# A nanobody against a Nocardia MoaF-related domain-containing protein

Target, the MoaF-related domain-containing protein from Nocardia: MKRISTLVTATAVVALNLAGCSSATAGPETTPYGGHFIAKIDNGVVFDLRFTPDGKQLTYRYLAGGHGEETVDPVIAKVGGQTYLITWFEPKTGFTVSHVENYTDHKVDLTWSYTRPDGTHALDLHTATIETAE

Starting nanobody, numbered sequentially along the chain: QVQLQESGGGLVQAGGSLRLSCAASGTIISDRAVGWYRQAPGKERELVASIFFDVIKNYADSVKGRFTISRDNAKNTVYLQMNSLKPEDTAVYYCAVSEKPYSMSASDFGYWGQGTQVTVSS

A model of the two together, with the target as the first chain:
Amino acid sequence: MKRISTLVTATAVVALNLAGCSSATAGPETTPYGGHFIAKIDNGVVFDLRFTPDGKQLTYRYLAGGHGEETVDPVIAKVGGQTYLITWFEPKTGFTVSHVENYTDHKVDLTWSYTRPDGTHALDLHTATIETAE
Amino acid sequence: QVQLQESGGGLVQAGGSLRLSCAASGTIISDRAVGWYRQAPGKERELVASIFFDVIKNYADSVKGRFTISRDNAKNTVYLQMNSLKPEDTAVYYCAVSEKPYSMSASDFGYWGQGTQVTVSS
Repeated sequence: MKRISTLVTATAVVALNLAGCSSATAGPETTPYGGHFIAKIDNGVVFDLRFTPDGKQLTYRYLAGGHGEETVDPVIAKVGGQTYLITWFEPKTGFTVSHVENYTDHKVDLTWSYTRPDGTHALDLHTATIETAE
Repeated sequence: QVQLQESGGGLVQAGGSLRLSCAASGTIISDRAVGWYRQAPGKERELVASIFFDVIKNYADSVKGRFTISRDNAKNTVYLQMNSLKPEDTAVYYCAVSEKPYSMSASDFGYWGQGTQVTVSS
């Protein structure tokens, strides 16, 4: 009597649960697109920041340390995680502003670039806190 | 009619302090750049401090750390606190206000006061 050895290929159901684990990391992601934020600068300036859903426009409004508002055309780049580089020019004031907005740590590192009344150039470095407005 | 009235000048010994005031009428200064200029005899007028809004403040290197610009928007008035005064600070001090809201350009400083004399003796 011939014994038939059936080679059962063990299909290792290896660790397919890793794909399920990666899908479980999705919480609400904070992005600038359609975002509304309050930024509190280390010099006492407070801004209301509103981005259009397509990110083509930003309206900043002074809540403290200045007054008025302006709508500008920012450039936006994701630089990692929930961190974005956002740069715009302010036609009314002549400022160029760059923000590194870290929504995970609620931090902004920012620069103000402008021409002083004496014609010399200024580069001011600031930090801020940032929170979703509501 | 825009008018700027400087006050608070005078004679002071070296190391002393003075506070200059510039009261504006005929315009609102809260959205305008305001500067303090000085002119010593035989010298060109120089910008020593400027304020835009409440927090954008700039100083000449010769006065940085000794002078502080501020304003009271309710009184439509700008101040220059001058500490640790030196004989080299002797000059006529002028307040200037931008003709254009939101402009920091020096060419837009078109409203000027008549000046107040500051004399620092050694």

All structures and effects on binding here are a model's predictions, not measurements.

## CDR2 and the neighbouring loops

The first candidate carried I56W and N58E. In the starting design, which served as the baseline, I56 packed on the target's F95, W112 and Y114, while N58 hydrogen-bonded to target Y114 and R116. Binding-wise, the variant was predicted to be impaired. It had no reliable pose. Tryptophan may have crowded the aromatic patch, or glutamate may have disrupted the hydrogen bonds.

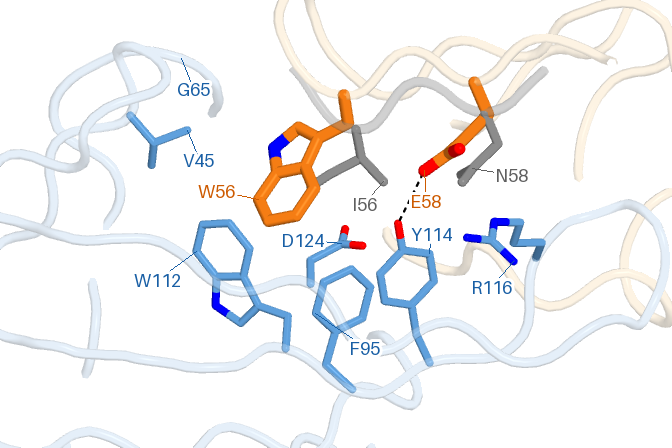
I56W and N58E near target F95, W112, Y114 and R116, with old side chains gray, new ones orange and target residues blue. Throughout, dashed lines are the polar contacts of just the one model drawn; the text goes by what most predictions agree on, which may be fewer bonds.

Next came F52Y, F53Y, V55P and Y102H. On the target, F52 touched T93 and F95, F53 touched Y62, V55 touched N43 and V45, and Y102 touched H67 and K92. This variant was a far weaker predicted binder than the baseline. Its placement was uncertain. Proline could have distorted CDR2, though any of the edits might have contributed.

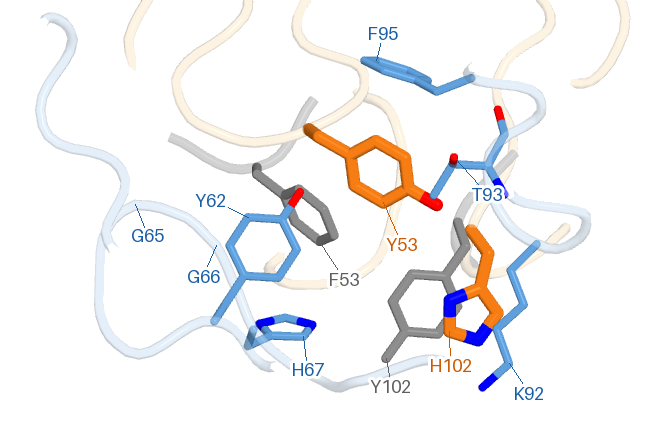
Y102H and F53Y, laid onto the baseline pose, near target Y62, H67 and K92.

V55I lengthened the valine that rested against target N43 and V45. In its presence, predicted binding appeared diminished. No dependable pose emerged. Since only a methylene group had been added, the result suggested that this spot had little room to spare.

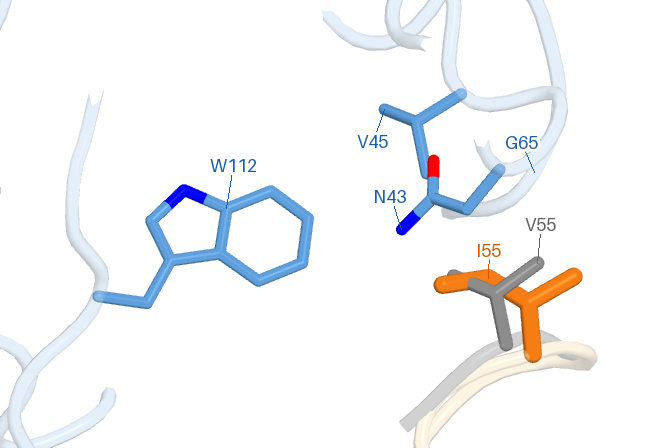
V55I beside target N43 and V45.

V55T, I56V, N58I and Y102F altered the residues facing target V45, the aromatic patch, R116 and K92, respectively. The bottom line was much poorer predicted binding. The complex was not modelled with confidence. A smaller side chain at 56 and the loss of the hydrogen-bonding amide at 58 were both plausible costs.

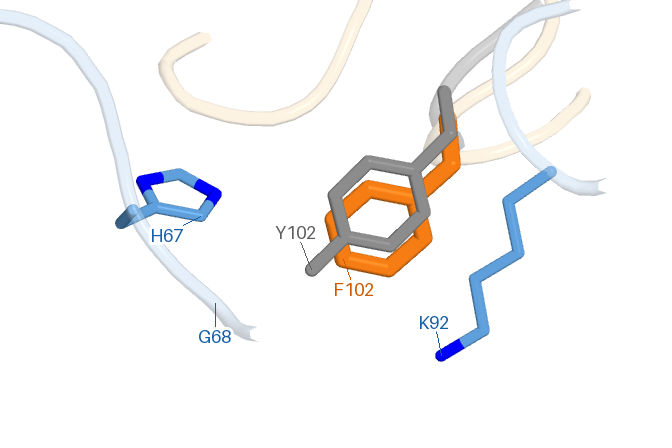
Y102F, laid onto the baseline pose, near target H67, G68 and K92.

## Around target P117 and H67

The next candidate combined S50I, D54S, M104I and A106P. S50 grazed target P117, A106 packed on it, D54 lay against target G65, and M104 spanned target F95, Y114 and P117. Predicted binding deteriorated sharply after these edits. No convincing arrangement was found. Branched isoleucine may have lacked methionine's flexible reach, and proline may have strained CDR3.

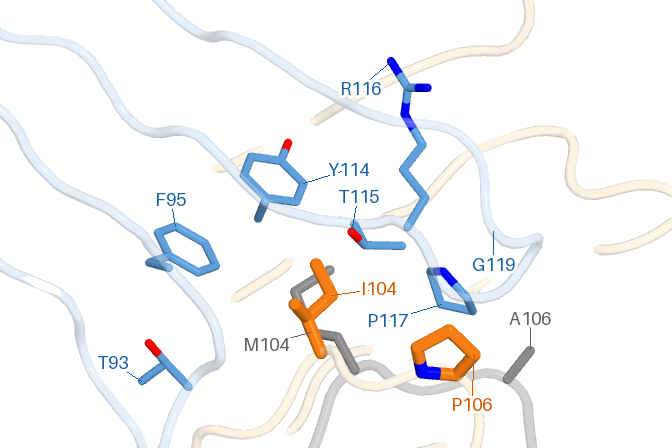
M104I and A106P near target F95, Y114 and P117.

Consider D31Q, which replaced a CDR1 aspartate packed on target H67. Alone, it greatly worsened predicted binding. The pose was uncertain, and one packing contact hardly explained so large a loss. The short, charged side chain may have helped shape the loop.

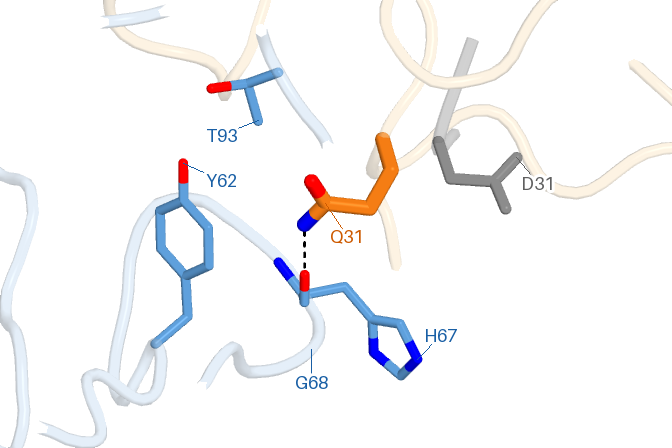
D31Q near target Y62, H67 and G68.

D31E, I56L, M104E and A106P changed the residue on target H67, both residues on target F95 and Y114, and the alanine on target P117. Binding-wise, the variant was computed to be severely impaired. It could not be placed reliably. Glutamate at 104 brought a charge to a largely nonpolar surface, a likely penalty that the other edits obscured.

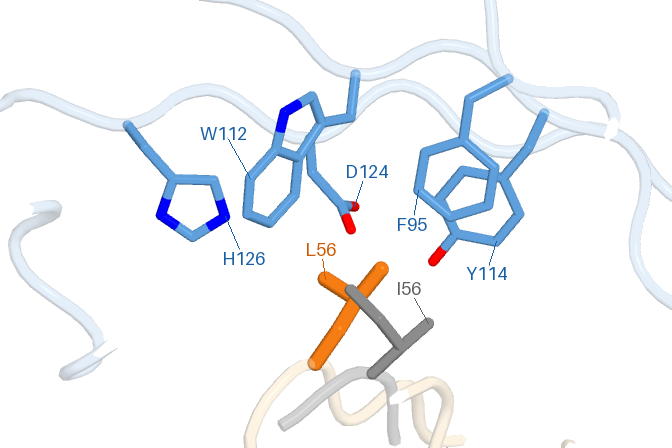
I56L facing target F95, W112 and Y114.

N58D and A106R put charges in place of the asparagine bonded to target Y114 and R116 and the alanine against target P117. The variant was expected to bind more weakly than the baseline. Its binding geometry remained unresolved. Aspartate could in principle pair with the target's arginine, whereas a long, charged residue at 106 may have fitted poorly against proline.

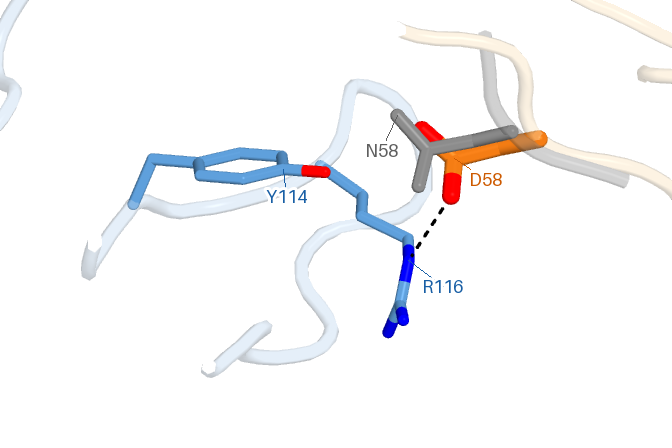
N58D beside target Y114 and R116.

## The binder's aromatic side chains

D31T, F53Y, Y102F and A106L were tried together. The original residues met the target at H67, at Y62, at H67 and K92, and at P117, respectively. With these edits present, modelled binding appeared greatly diminished. There was no trustworthy pose. Given the result with D31Q, losing the aspartate was a reasonable suspect.

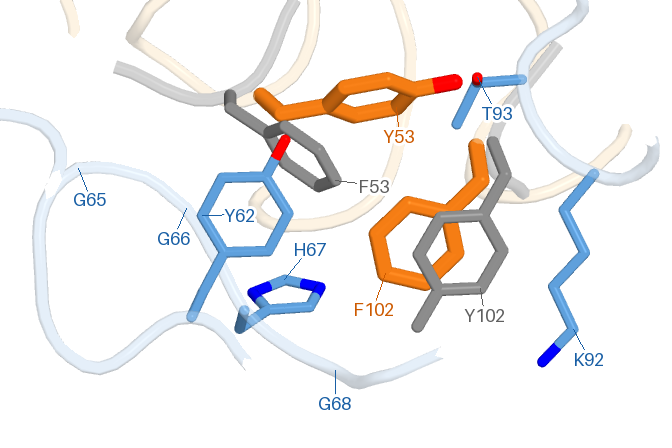
Y102F and F53Y, laid onto the baseline pose, near target Y62, H67 and K92.

F52T and Y102F removed the ring lying on target T93 and F95 and the hydroxyl of the tyrosine beside target H67 and K92. The bottom line was far poorer computed binding. The model settled on no clear pose. Threonine probably could not cover the surface that phenylalanine had, although the hydroxyl might also have mattered.

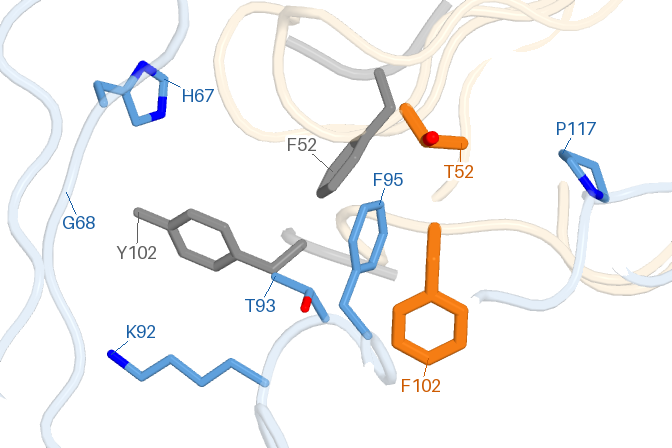
Y102F and F52T, laid onto the baseline pose, near target K92, T93 and F95.

F53V, I56L, N58W and F109V replaced the residues contacting target Y62, the aromatic patch, R116 and P117, respectively. Predicted binding of the target deteriorated greatly. Its geometry was again doubtful. Exchanging two rings for valines likely sacrificed packing, while tryptophan may have been too bulky at 58.

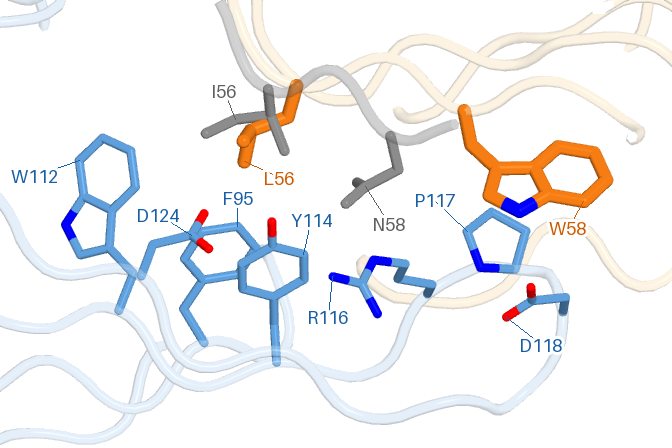
I56L and N58W near target F95, W112, Y114 and R116.

## Target R116 and the aromatic patch

Consider S30T, D31L, V55N and N58R. S30 and D31 had packed on target H67, V55 on target N43 and V45, and N58 had bonded to target Y114 and R116. The combination made predicted binding much worse. No credible complex resulted. Arginine at 58 could have repelled the target's arginine, and D31 had again been lost.

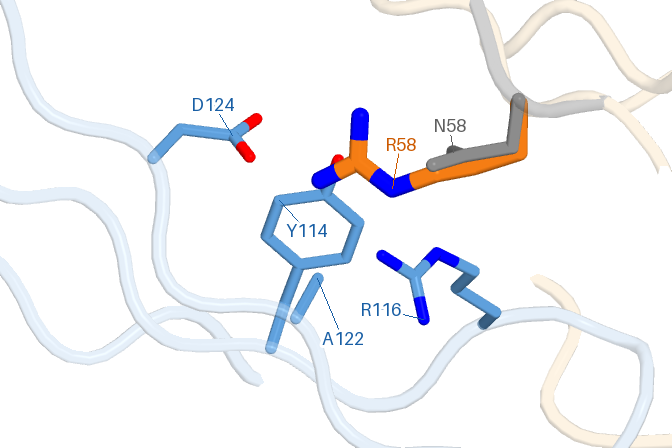
N58R, laid onto the baseline pose, near target Y114 and R116.

S50R and I56V enlarged the serine that brushed target P117 and shortened the isoleucine on the aromatic patch. Binding-wise, the prediction was heavily impaired. The nanobody's position was ill defined. Arginine may have overfilled one space while valine left another underfilled.

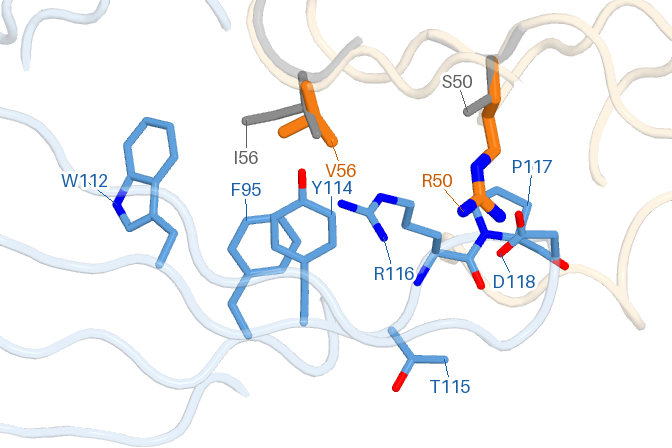
I56V and S50R, laid onto the baseline pose, near target F95, Y114 and P117.

I56F exchanged the isoleucine on target F95, W112 and Y114 for an aromatic residue. This variant was a stronger predicted binder and became the baseline. F56 touched the same partners, so the gain presumably came from a better fit, with a flat ring covering the aromatic patch more fully than a branched chain.

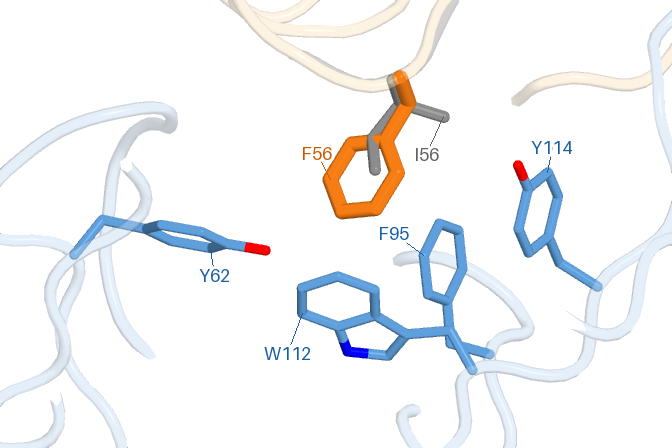
I56F against target F95, W112 and Y114.

F56I and N58D followed. F56 sat on the aromatic patch, and N58 now hydrogen-bonded only to target R116. In the presence of these edits, predicted binding appeared diminished, so F56 and N58 stayed. I56 met the same aromatic residues, while D58 formed a salt bridge with target R116 and a hydrogen bond to target Y114. These bonds apparently did not make up for losing the ring. Because this variant had a clear pose, A106R became the likelier reason that the earlier N58D and A106R pair lacked one.

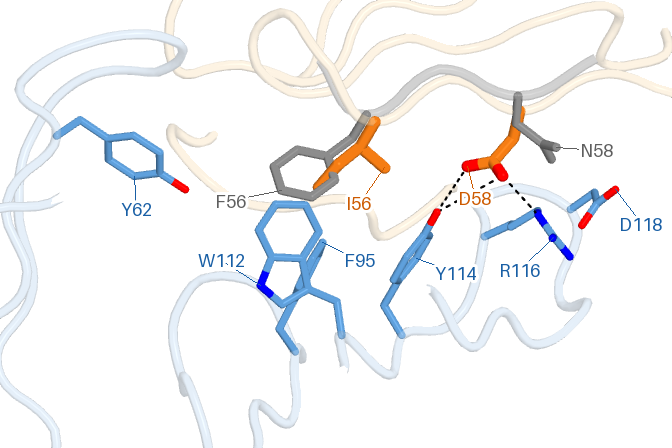
F56I and N58D near target F95, W112, Y114 and R116.

## The target's G65–H67 loop

S30Q and F53R changed a serine that only skimmed target H67 and a phenylalanine now packed on target Y62, G66 and H67. The bottom line was improved predicted binding, and both edits entered the baseline. Q30 packed on target H67. R53 kept the packing on target Y62 and G66 while hydrogen-bonding to Y62 and the backbone of H67. Longer reach and new hydrogen-bond donors seemed to suit this loop, though neither edit was tested alone.

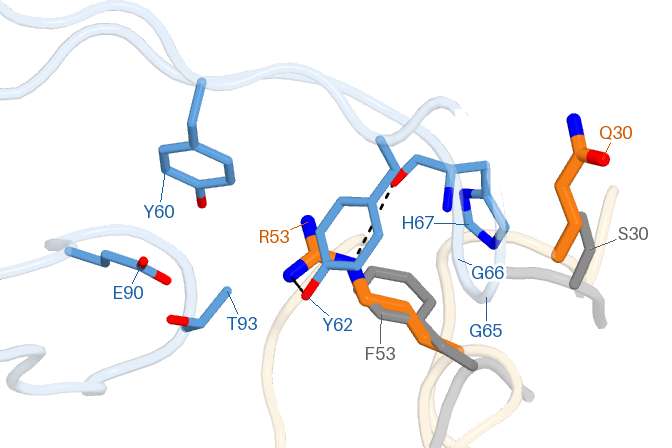
F53R and S30Q near target Y62, G66 and H67.

D54F, N58D, S103T and A106E came next. On the target, D54 touched G65, N58 now bonded to R116 and D118, S103 grazed K92, and A106 touched P117. Modelled binding deteriorated steeply, and the baseline stood. No firm pose was obtained. Aspartate at 58 may have repelled target D118, and phenylalanine at 54 offered the loop no polar group.

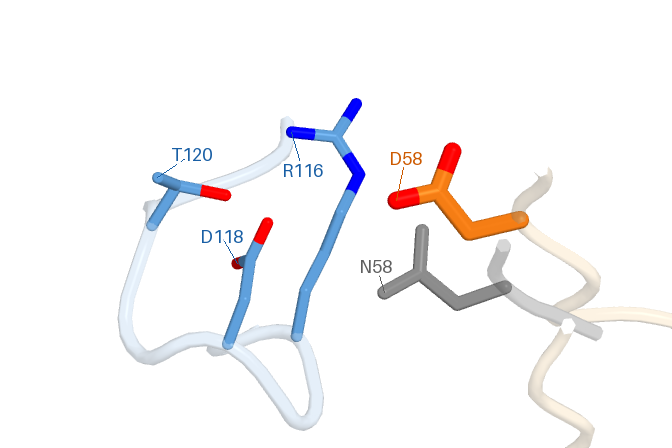
N58D near target R116, D118 and T120.

Consider R53H, D54E, N58H and Y102Q. R53 bonded to target Y62 and the H67 backbone, D54 lay on target G65, N58 bonded to target R116 and D118, and Y102 now packed only on target K92. Together the edits improved predicted binding, and all were kept.

H53 gave up the bond to target Y62 but packed on Y62, G66 and H67 and kept the backbone bond. E54 hydrogen-bonded to target H67 and the G66 backbone, and its own backbone bonded to that of G65. H58 preserved asparagine's bonds. Q102 still touched target K92 and added a bond to the H67 backbone. Elsewhere, framework N73 bonded to target H67, and A106 lost contact with target P117. The richer network around the loop probably drove the gain, as glycines leave their backbone accessible, but no single edit could be credited.

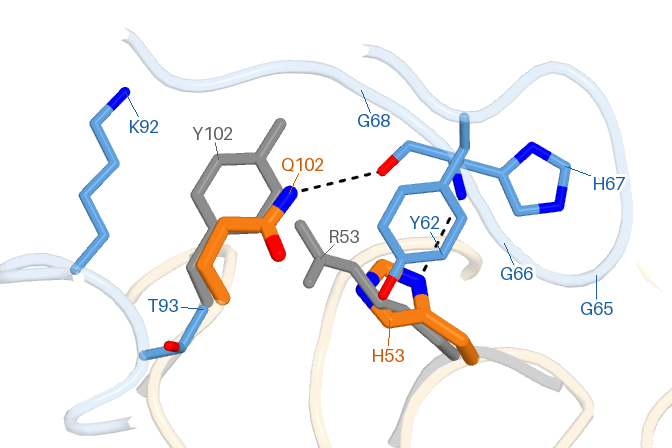
R53H and Y102Q near target Y62, G66, H67 and K92.

## The interface as a whole

That candidate was the best overall, with a confidently modelled interface and far better predicted binding than the start. It carried S30Q, F53H, D54E, I56F, N58H and Y102Q.

Final sequence: QVQLQESGGGLVQAGGSLRLSCAASGTIIQDRAVGWYRQAPGKERELVASIFHEVFKHYADSVKGRFTISRDNAKNTVYLQMNSLKPEDTAVYYCAVSEKPQSMSASDFGYWGQGTQVTVSS

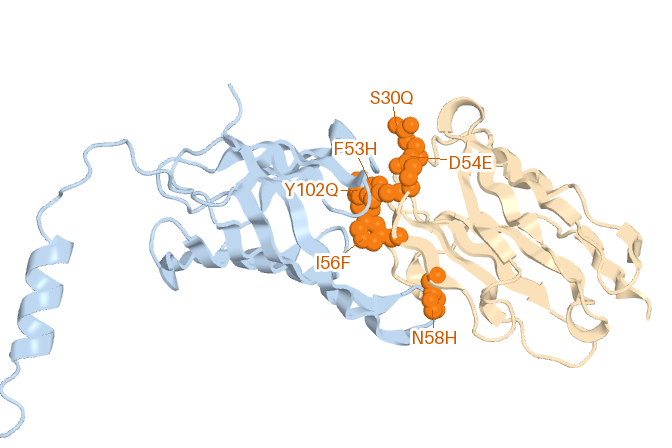
The final complex, with the target pale blue, the binder pale orange and side chains that differ from the start as orange spheres.

The predictions favored a nonpolar core with polar edges. Phenylalanine at binder position 56, against target F95, W112 and Y114, was the only gain traced to a single edit. Binder F52 and M104 extended that core, while L47, S50 and F109 packed on target P117.

At the target's G65–H67 loop, the favored side chains could hydrogen-bond: histidine or arginine at binder position 53, glutamate at 54 and glutamine at 102, with Q30 packing alongside. Facing target R116 and D118, asparagine or histidine at 58 could bond to both charges.

The clearest edits to avoid were D31Q and V55I, each unfavorable alone. Charged or bulky nonpolar residues at 58, and any replacement of S50, F52, M104, A106 or F109, also fared poorly, but only in combinations, so those cautions were less certain.